# Reshaping a minibinder interface against translation initiation factor IF-1

IF-1 is a small bacterial protein that helps the ribosome begin translation. The site considered here spanned several of its strands, its N-terminal segment and nearby loops.

Target sequence: MAKKDGAIEVEGRVVEPLPNAMFRIELENGHKVLAHISGKMRQHYIRILPEDRVVVELSPYDLSRGRIVYRYK

Starting binder, a helical protein of 78 residues: QSLEEYFRRVLYGKDPESEALREQLEYYVENPDSFLEFYAREYHKQGFSDAEIERYVEAMRRFLEAFREYLERERRRQ

In silico complex, binder last:
């Protein structure tokens, strides 16, 4: 399985939860993105709360949503 | 789900997820340079070459153009 071309991971802060395990995330300079929690984190029952620091995977080929792949403690 | 079906749900959906996606994408389409510049800086910070960055920014531009074209087509129907 090939890694996605051009995907980057950026740090952000959780602003608010949205339905379907989506979240609004604030990135550098106030830019906001929407992101789903990864299936792996969901399987491990990782809760995402407002103000949590997270890592979001972003793809240049689908700008509508990123994917949360890590939550800092 | 096709890209057009996705855009239709984003544009016309009444659920909070669709409303959030619409707001986000409409903002980016109206302010593409700010959005693209942010990503270009992130790619630079993470060590991607100028050639790679140009390719990825072009992909992002094409995505935004597709949504803008969809919006313009739908506005003509209204």
């Amino acid at each position: 399985m090939a890694k996605k071309d051009g995907a980057i991971e950026v740090e952000g802060r959780v602003v608010e939860p949205l339905p379907n395990a989506m979240f609004r995330i604030e990135l550098e300079n106030g830019h906001k993105v929407l992101a789903h929690i990864s299936g792996k984190m969901r399987q491990h029952y990782i809760r995402i709360l407002p103000e949590d620091r997270v890592v979001v995977e972003l793809s240049p080929y689908d700008l509508s949503r990123g994917r949360i792949v890590y939550r800092y403690k | 789900q096709s890209l057009e079906e996705y855009f239709r749900r984003v544009l016309y959906g009444k659920d909070p997820e669709s409303e959030a996606l619409r707001e986000q994408l409409e903002y980016y389409v109206e302010n593409p340079d700010s959005f693209l510049e942010f990503y270009a800086r992130e790619y630079h910070k993470q060590g991607f070459s100028d050639a790679e960055i140009e390719r990825y920014v072009e992909a992002m531009r094409r995505f935004l153009e597709a949504f803008r074209e969809y919006l313009e087509r739908e506005r003509r129907r209204q």

All structures were computer models, and binding effects were predicted from them rather than measured. Each design was built on, and compared with, the best one so far, called the incumbent.

## The target's Leu34 patch and Leu63 loop

The first design was A20Y+A59Y. Binder Ala20, on helix 2, only grazed target Leu18, Arg24 and Leu34, while Ala59, on helix 4, rested against target Tyr61. The pair rendered the binder neither more nor less potent in the prediction. Tyr20 lay against target Arg24 and Leu34, and Tyr59 against target Pro60 and Tyr61, but losses elsewhere, including a salt bridge, may have offset this added surface.

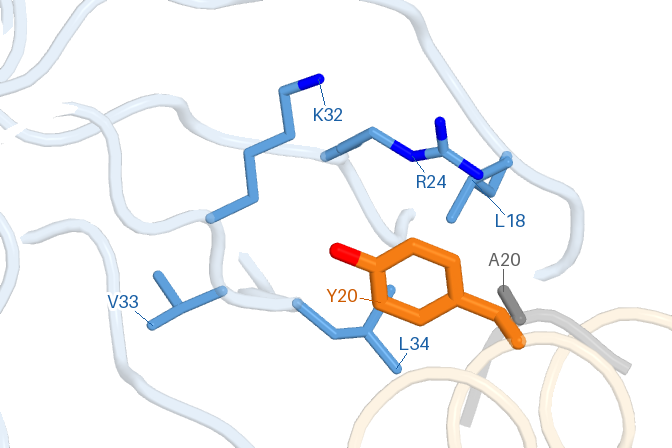
A20Y, with the old side chain gray, the new one orange, and target residues including Leu18, Arg24 and Leu34 blue. Only one of the repeated predictions is pictured each time, with dashes for its possible hydrogen bonds; the description keeps to bonds found in a majority of the models.

F63L replaced a helix 4 ring that touched target Asp62 and Leu63. The modelled interaction kept about the strength of the incumbent's. The leucine still met target Leu63, suggesting that this contact did not need an aromatic ring.

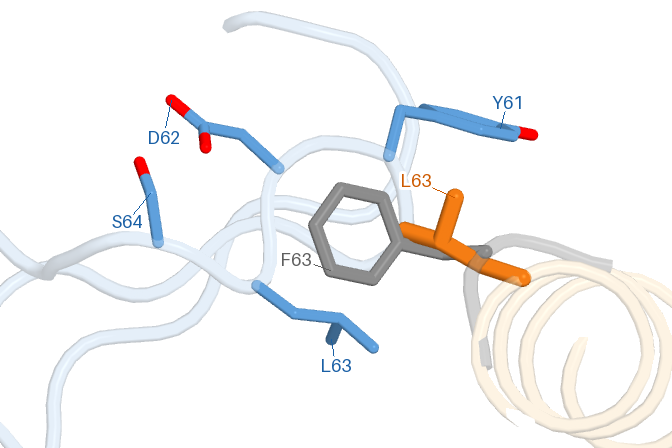
F63L beside target Tyr61, Asp62, Leu63 and Ser64.

L25I+L64R changed two binder leucines, which lay against target Ser64 and Leu63, respectively. Once both mutations were introduced, predicted binding became far weaker. The binder could not be placed reliably. Burying a charged arginine among nonpolar groups was a plausible cause, although the branched isoleucine may also have strained its helix.

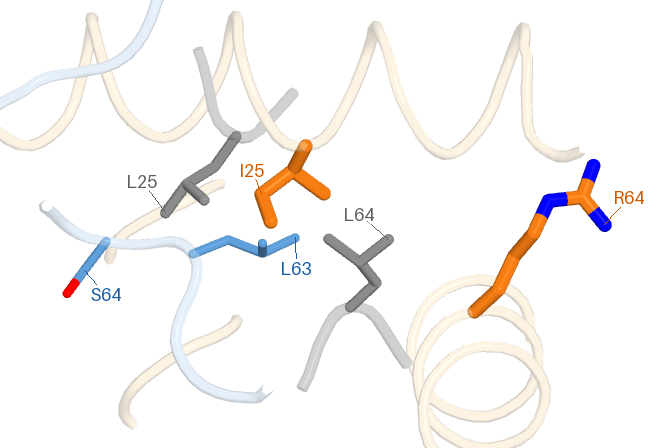
L25I+L64R with target Leu63 and Ser64.

L21K+F48W altered binder Leu21, nestled against target Leu34, Ser64 and Arg65, and the binder's loop residue Phe48, which covered target Ile8. Under these mutations, computed affinity went down. No dependable binding arrangement emerged. Lysine may have been poorly suited to the greasy Leu34 surface, but its effect could not be separated from that of the bulkier tryptophan.

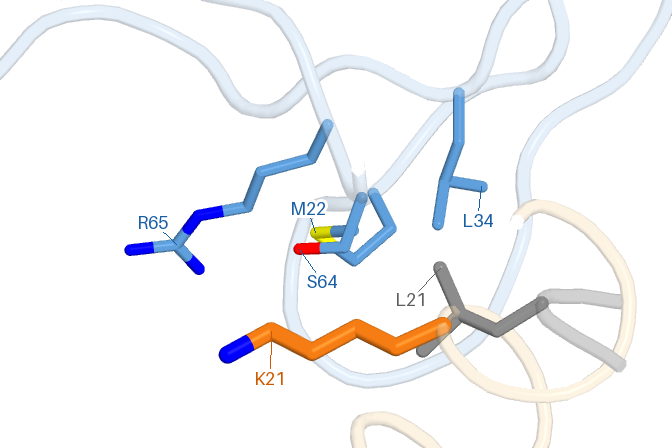
L21K among target Met22, Leu34, Ser64 and Arg65.

## Binder helix 3 and its flanking helices

R41N+E42N changed neighbours on binder helix 3. Arg41 brushed target Asn29, while Glu42 touched target Val10 and sat near the similarly charged target Glu28. The variant's predicted grip loosened greatly. Its position on the target was uncertain, leaving no contacts to interpret. Asparagine is short and forms helices poorly, which might have outweighed any relief from charge repulsion.

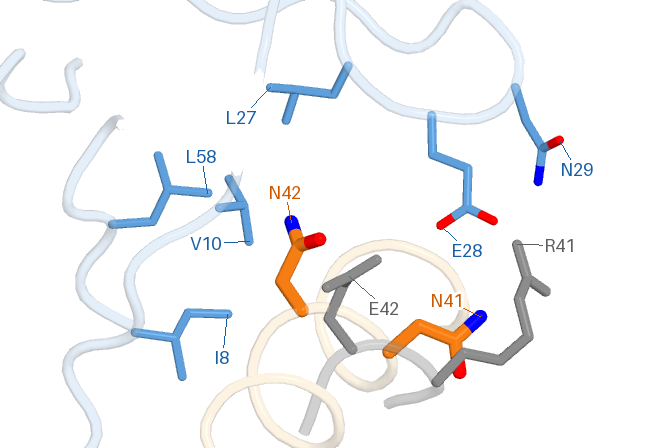
R41N+E42N laid onto the earlier design's pose, near target Val10, Glu28 and Asn29.

A20F+F35H revisited the lightly engaged Ala20 and replaced Phe35, a helix 3 partner of target Leu63. The variant was predicted to perform worse than the incumbent. Phe20 covered target Leu18, Arg24 and Leu34, while His35 met target His31 instead of Leu63. Either bulk at position 20 or lost nonpolar packing at 35 could have been responsible.

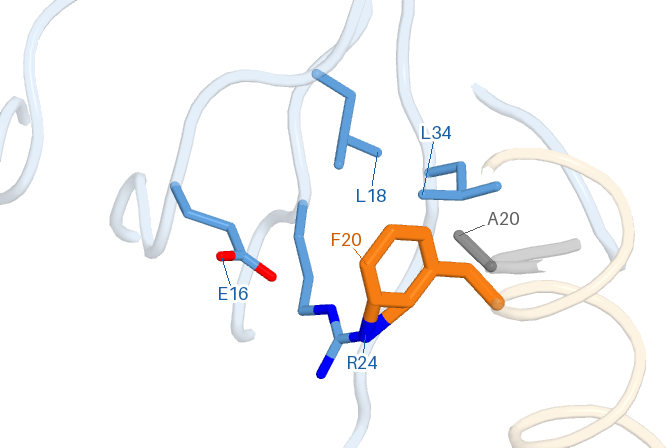
A20F facing target Glu16, Leu18, Arg24 and Leu34.

M60Y replaced a helix 4 methionine lying against target Pro60 and Leu63. It left the binder's expected potency about the same. The tyrosine kept both partners and added a hydrogen bond to the backbone of target Ser59, but nearby binder Ala59 and Leu64 lost their contacts, perhaps cancelling the gain.

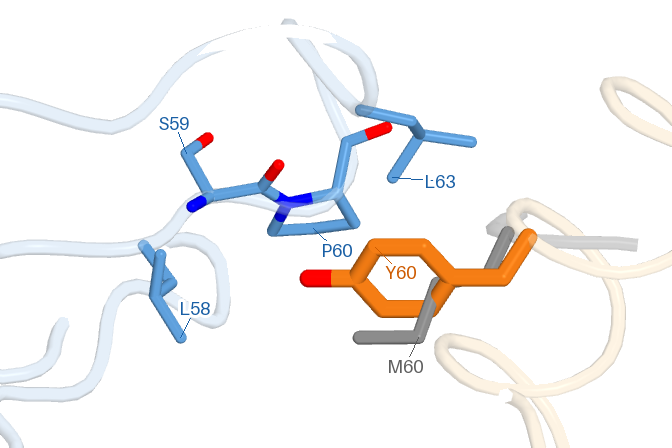
M60Y beside target Leu58, Ser59, Pro60 and Leu63.

L25V+F63W shortened the binder leucine touching target Ser64 and enlarged the ring touching target Asp62 and Leu63. The computed interaction roughly matched the incumbent's strength. Val25 made no lasting contact, and Trp63 still reached target Leu63. Both positions seemed tolerant, which cast more suspicion on the arginine in L25I+L64R.

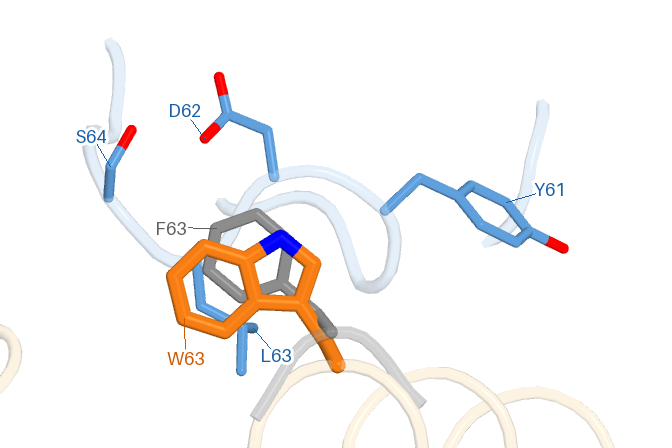
F63W beside target Tyr61, Asp62, Leu63 and Ser64.

## The target's N-terminal strand, His31 and Ser64

F38W+F48Y changed two binder rings. Phe38, on helix 3, contacted target Leu27, Glu28 and His31, and Phe48 touched only target Ile8. With these mutations, the binder became a tighter one in the model, and this design replaced the starting sequence as incumbent.

Trp38 spread across target Val10, Leu27, Asn29, His31 and Leu58. Tyr48 kept its hold on target Ile8, reached Gly6, and hydrogen-bonded to the target backbone at Lys3 and Ala7. The broad indole probably covered the nonpolar patch more fully, while tyrosine offered a hydroxyl suited to exposed backbone. Neither mutation was tested alone.

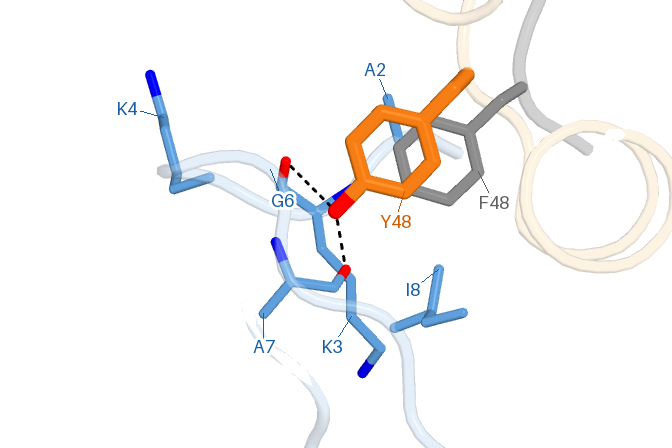
F48Y with the target's N-terminal residues, including Lys3, Gly6, Ala7 and Ile8.

Y27D replaced a helix 2 tyrosine that only skimmed target His31. Under this mutation, predicted affinity went up, and Asp27 was carried forward. It formed a hydrogen bond to target His31, which no longer touched binder Trp38. A compact, negatively charged acceptor probably suited the histidine better than a large ring did.

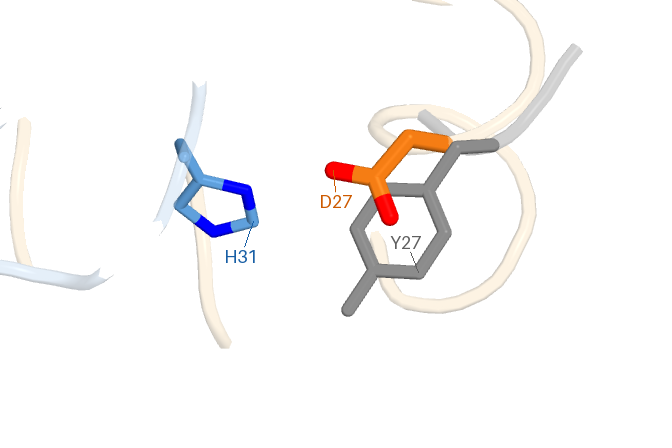
Y27D opposite target His31.

Y6R removed a helix 1 tyrosine that hydrogen-bonded to target Ser64. The variant's modelled grip neither tightened nor loosened. Arg6 found no consistent partner, so the original bond apparently contributed little.

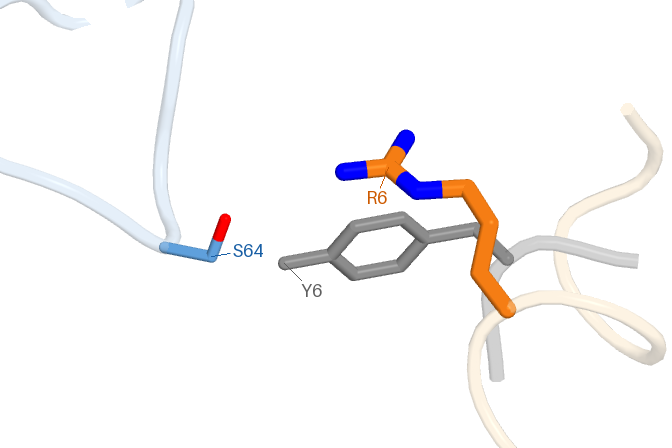
Y6R near target Ser64.

S34E+E42Q changed binder Ser34, at the fringe of target His31, and binder Glu42, still against target Val10 and close to Glu28. The variant was predicted to outperform the incumbent and took its place. Glu34 remained peripheral, whereas Gln42 lay against target Ile8 and Val10. Glutamine plausibly removed the repulsion while preserving the reach and helical preference that asparagine lacked, although Glu34 may also have contributed.

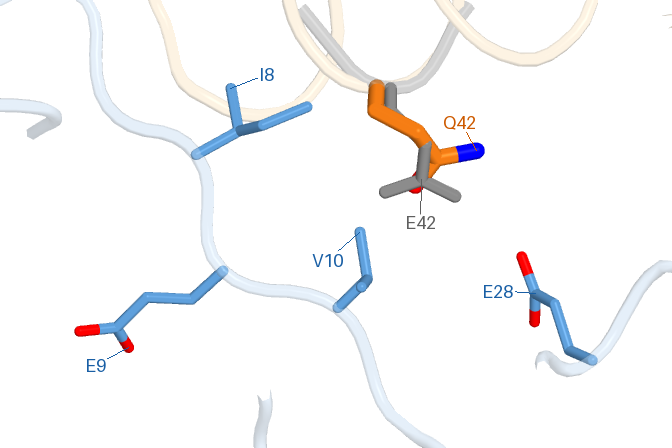
E42Q among target Ile8, Glu9, Val10 and Glu28.

D27T+Q46M altered the aspartate bonded to target His31 and binder Gln46, which lay along target Ile8 and Glu9 and hydrogen-bonded to the latter's backbone. The pair rendered the binder far less potent in the prediction. Thr27 lost touch with the target, and Met46 retained only the Ile8 contact. Losing both hydrogen bonds, along with others to target Ser64, probably explained the drop, though each mutation's share was unknown.

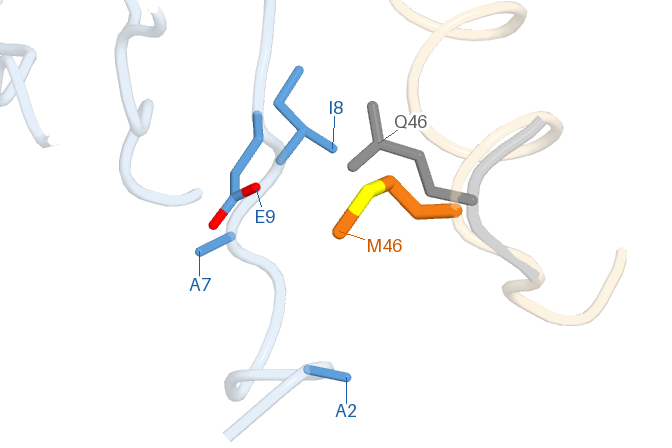
Q46M beside target Ala2, Ala7, Ile8 and Glu9.

## From the target's Leu34 patch to Gly6

A20V changed only the binder alanine that grazed target Leu18, Arg24 and Leu34. The computed interaction lost strength against the incumbent. Valine packed against all three, but binder Gln24 lost its hydrogen bond to the backbone of target Ser64. Added bulk here may have disturbed neighbouring contacts, as the tyrosine and phenylalanine designs had also lost a helix 2 contact without improving.

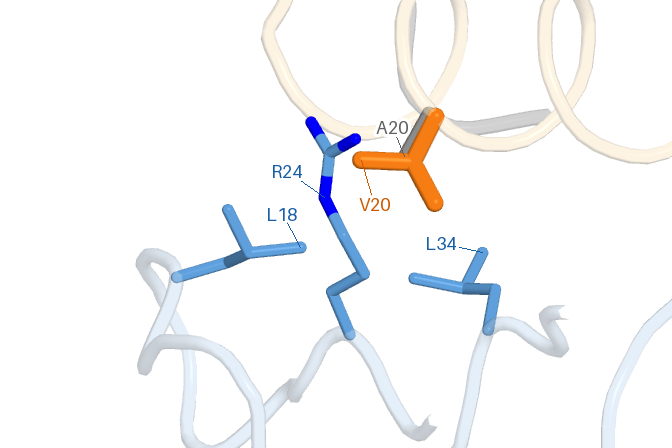
A20V facing target Leu18, Arg24 and Leu34.

A20V+H44R combined that mutation with a change at binder His44, which had no regular partner on the target. Once the pair was introduced, the binder was again predicted to be weaker than the incumbent. Val20 made the same contacts and Arg44 stayed unengaged, pointing to valine as the cause. The Gln24 bond survived this time, so contacts alone did not explain the penalty.

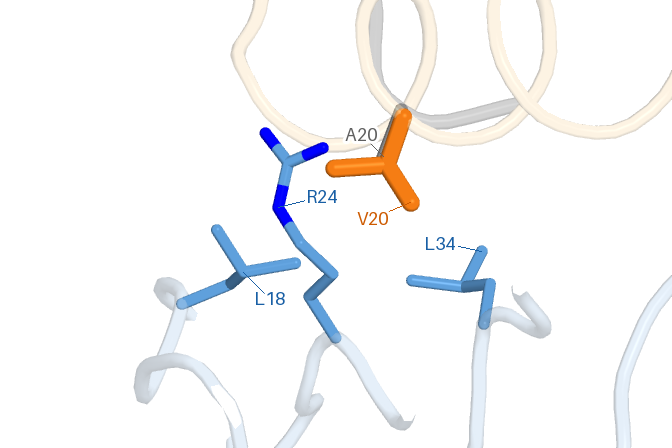
A20V in the paired design, with target Leu18, Arg24 and Leu34.

Y6R+F35V replaced the tyrosine bonded to target Ser64 and binder Phe35, which by now rested on target His31. Under these mutations, expected affinity held steady. Val35 kept that contact. Arg6 formed a salt bridge with target Asp62 but also approached target Arg65, so attraction and repulsion may have balanced.

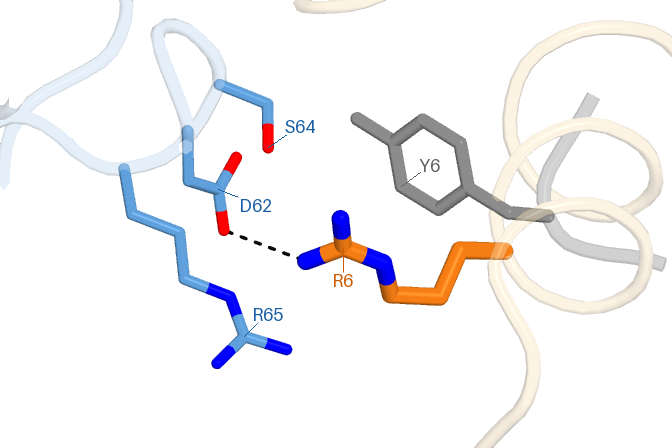
Y6R near target Asp62, Ser64 and Arg65.

Y43Q replaced a helix 3 tyrosine that covered target Gly6 and Ile8 and hydrogen-bonded to the Gly6 backbone. The variant's predicted grip loosened sharply. Gln43 touched only target Ile8, and the binder shifted, separating its Tyr48 from target Ile8 and breaking its Glu17 salt bridge with target Arg65. The rigid ring and its hydroxyl probably helped seat the whole binder in a way that flexible glutamine could not.

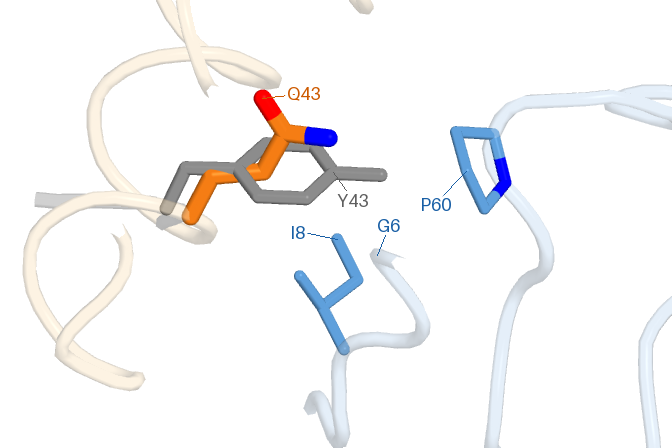
Y43Q with target Gly6, Ile8 and Pro60.

## The interface as a whole

The best design carried Y27D+S34E+F38W+E42Q+F48Y and was predicted to bind far better than the starting one, with a confidently modelled interface.

Final sequence: QSLEEYFRRVLYGKDPESEALREQLEDYVENPDEFLEWYARQYHKQGYSDAEIERYVEAMRRFLEAFREYLERERRRQ

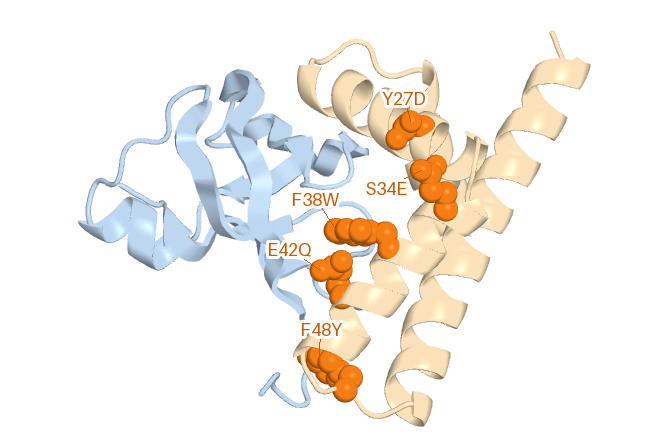
The final complex, with the target pale blue, the binder pale orange and the mutated side chains as orange spheres.

The predictions favored a binder that covered the target's nonpolar Ile8 and Val10 surface while hydrogen-bonding to nearby backbone. Binder Tyr43 had the clearest individual support, along with Asp27 opposite target His31. Paired mutations pointed to a broad aromatic at binder position 38, tyrosine at 48, and long, neutral, polar glutamines at 42 and 46. Binder positions 60 and 63 accepted other hydrophobic side chains against target Leu63, and position 6 tolerated arginine.

The predictions also favored keeping binder Ala20 small, since extra contact there never brought a gain. With less certainty, because the mutations came in pairs, they argued against positive charges in place of binder Leu21 or Leu64, asparagines at 41 and 42, and giving up the hydrogen bonds at 27 and 46.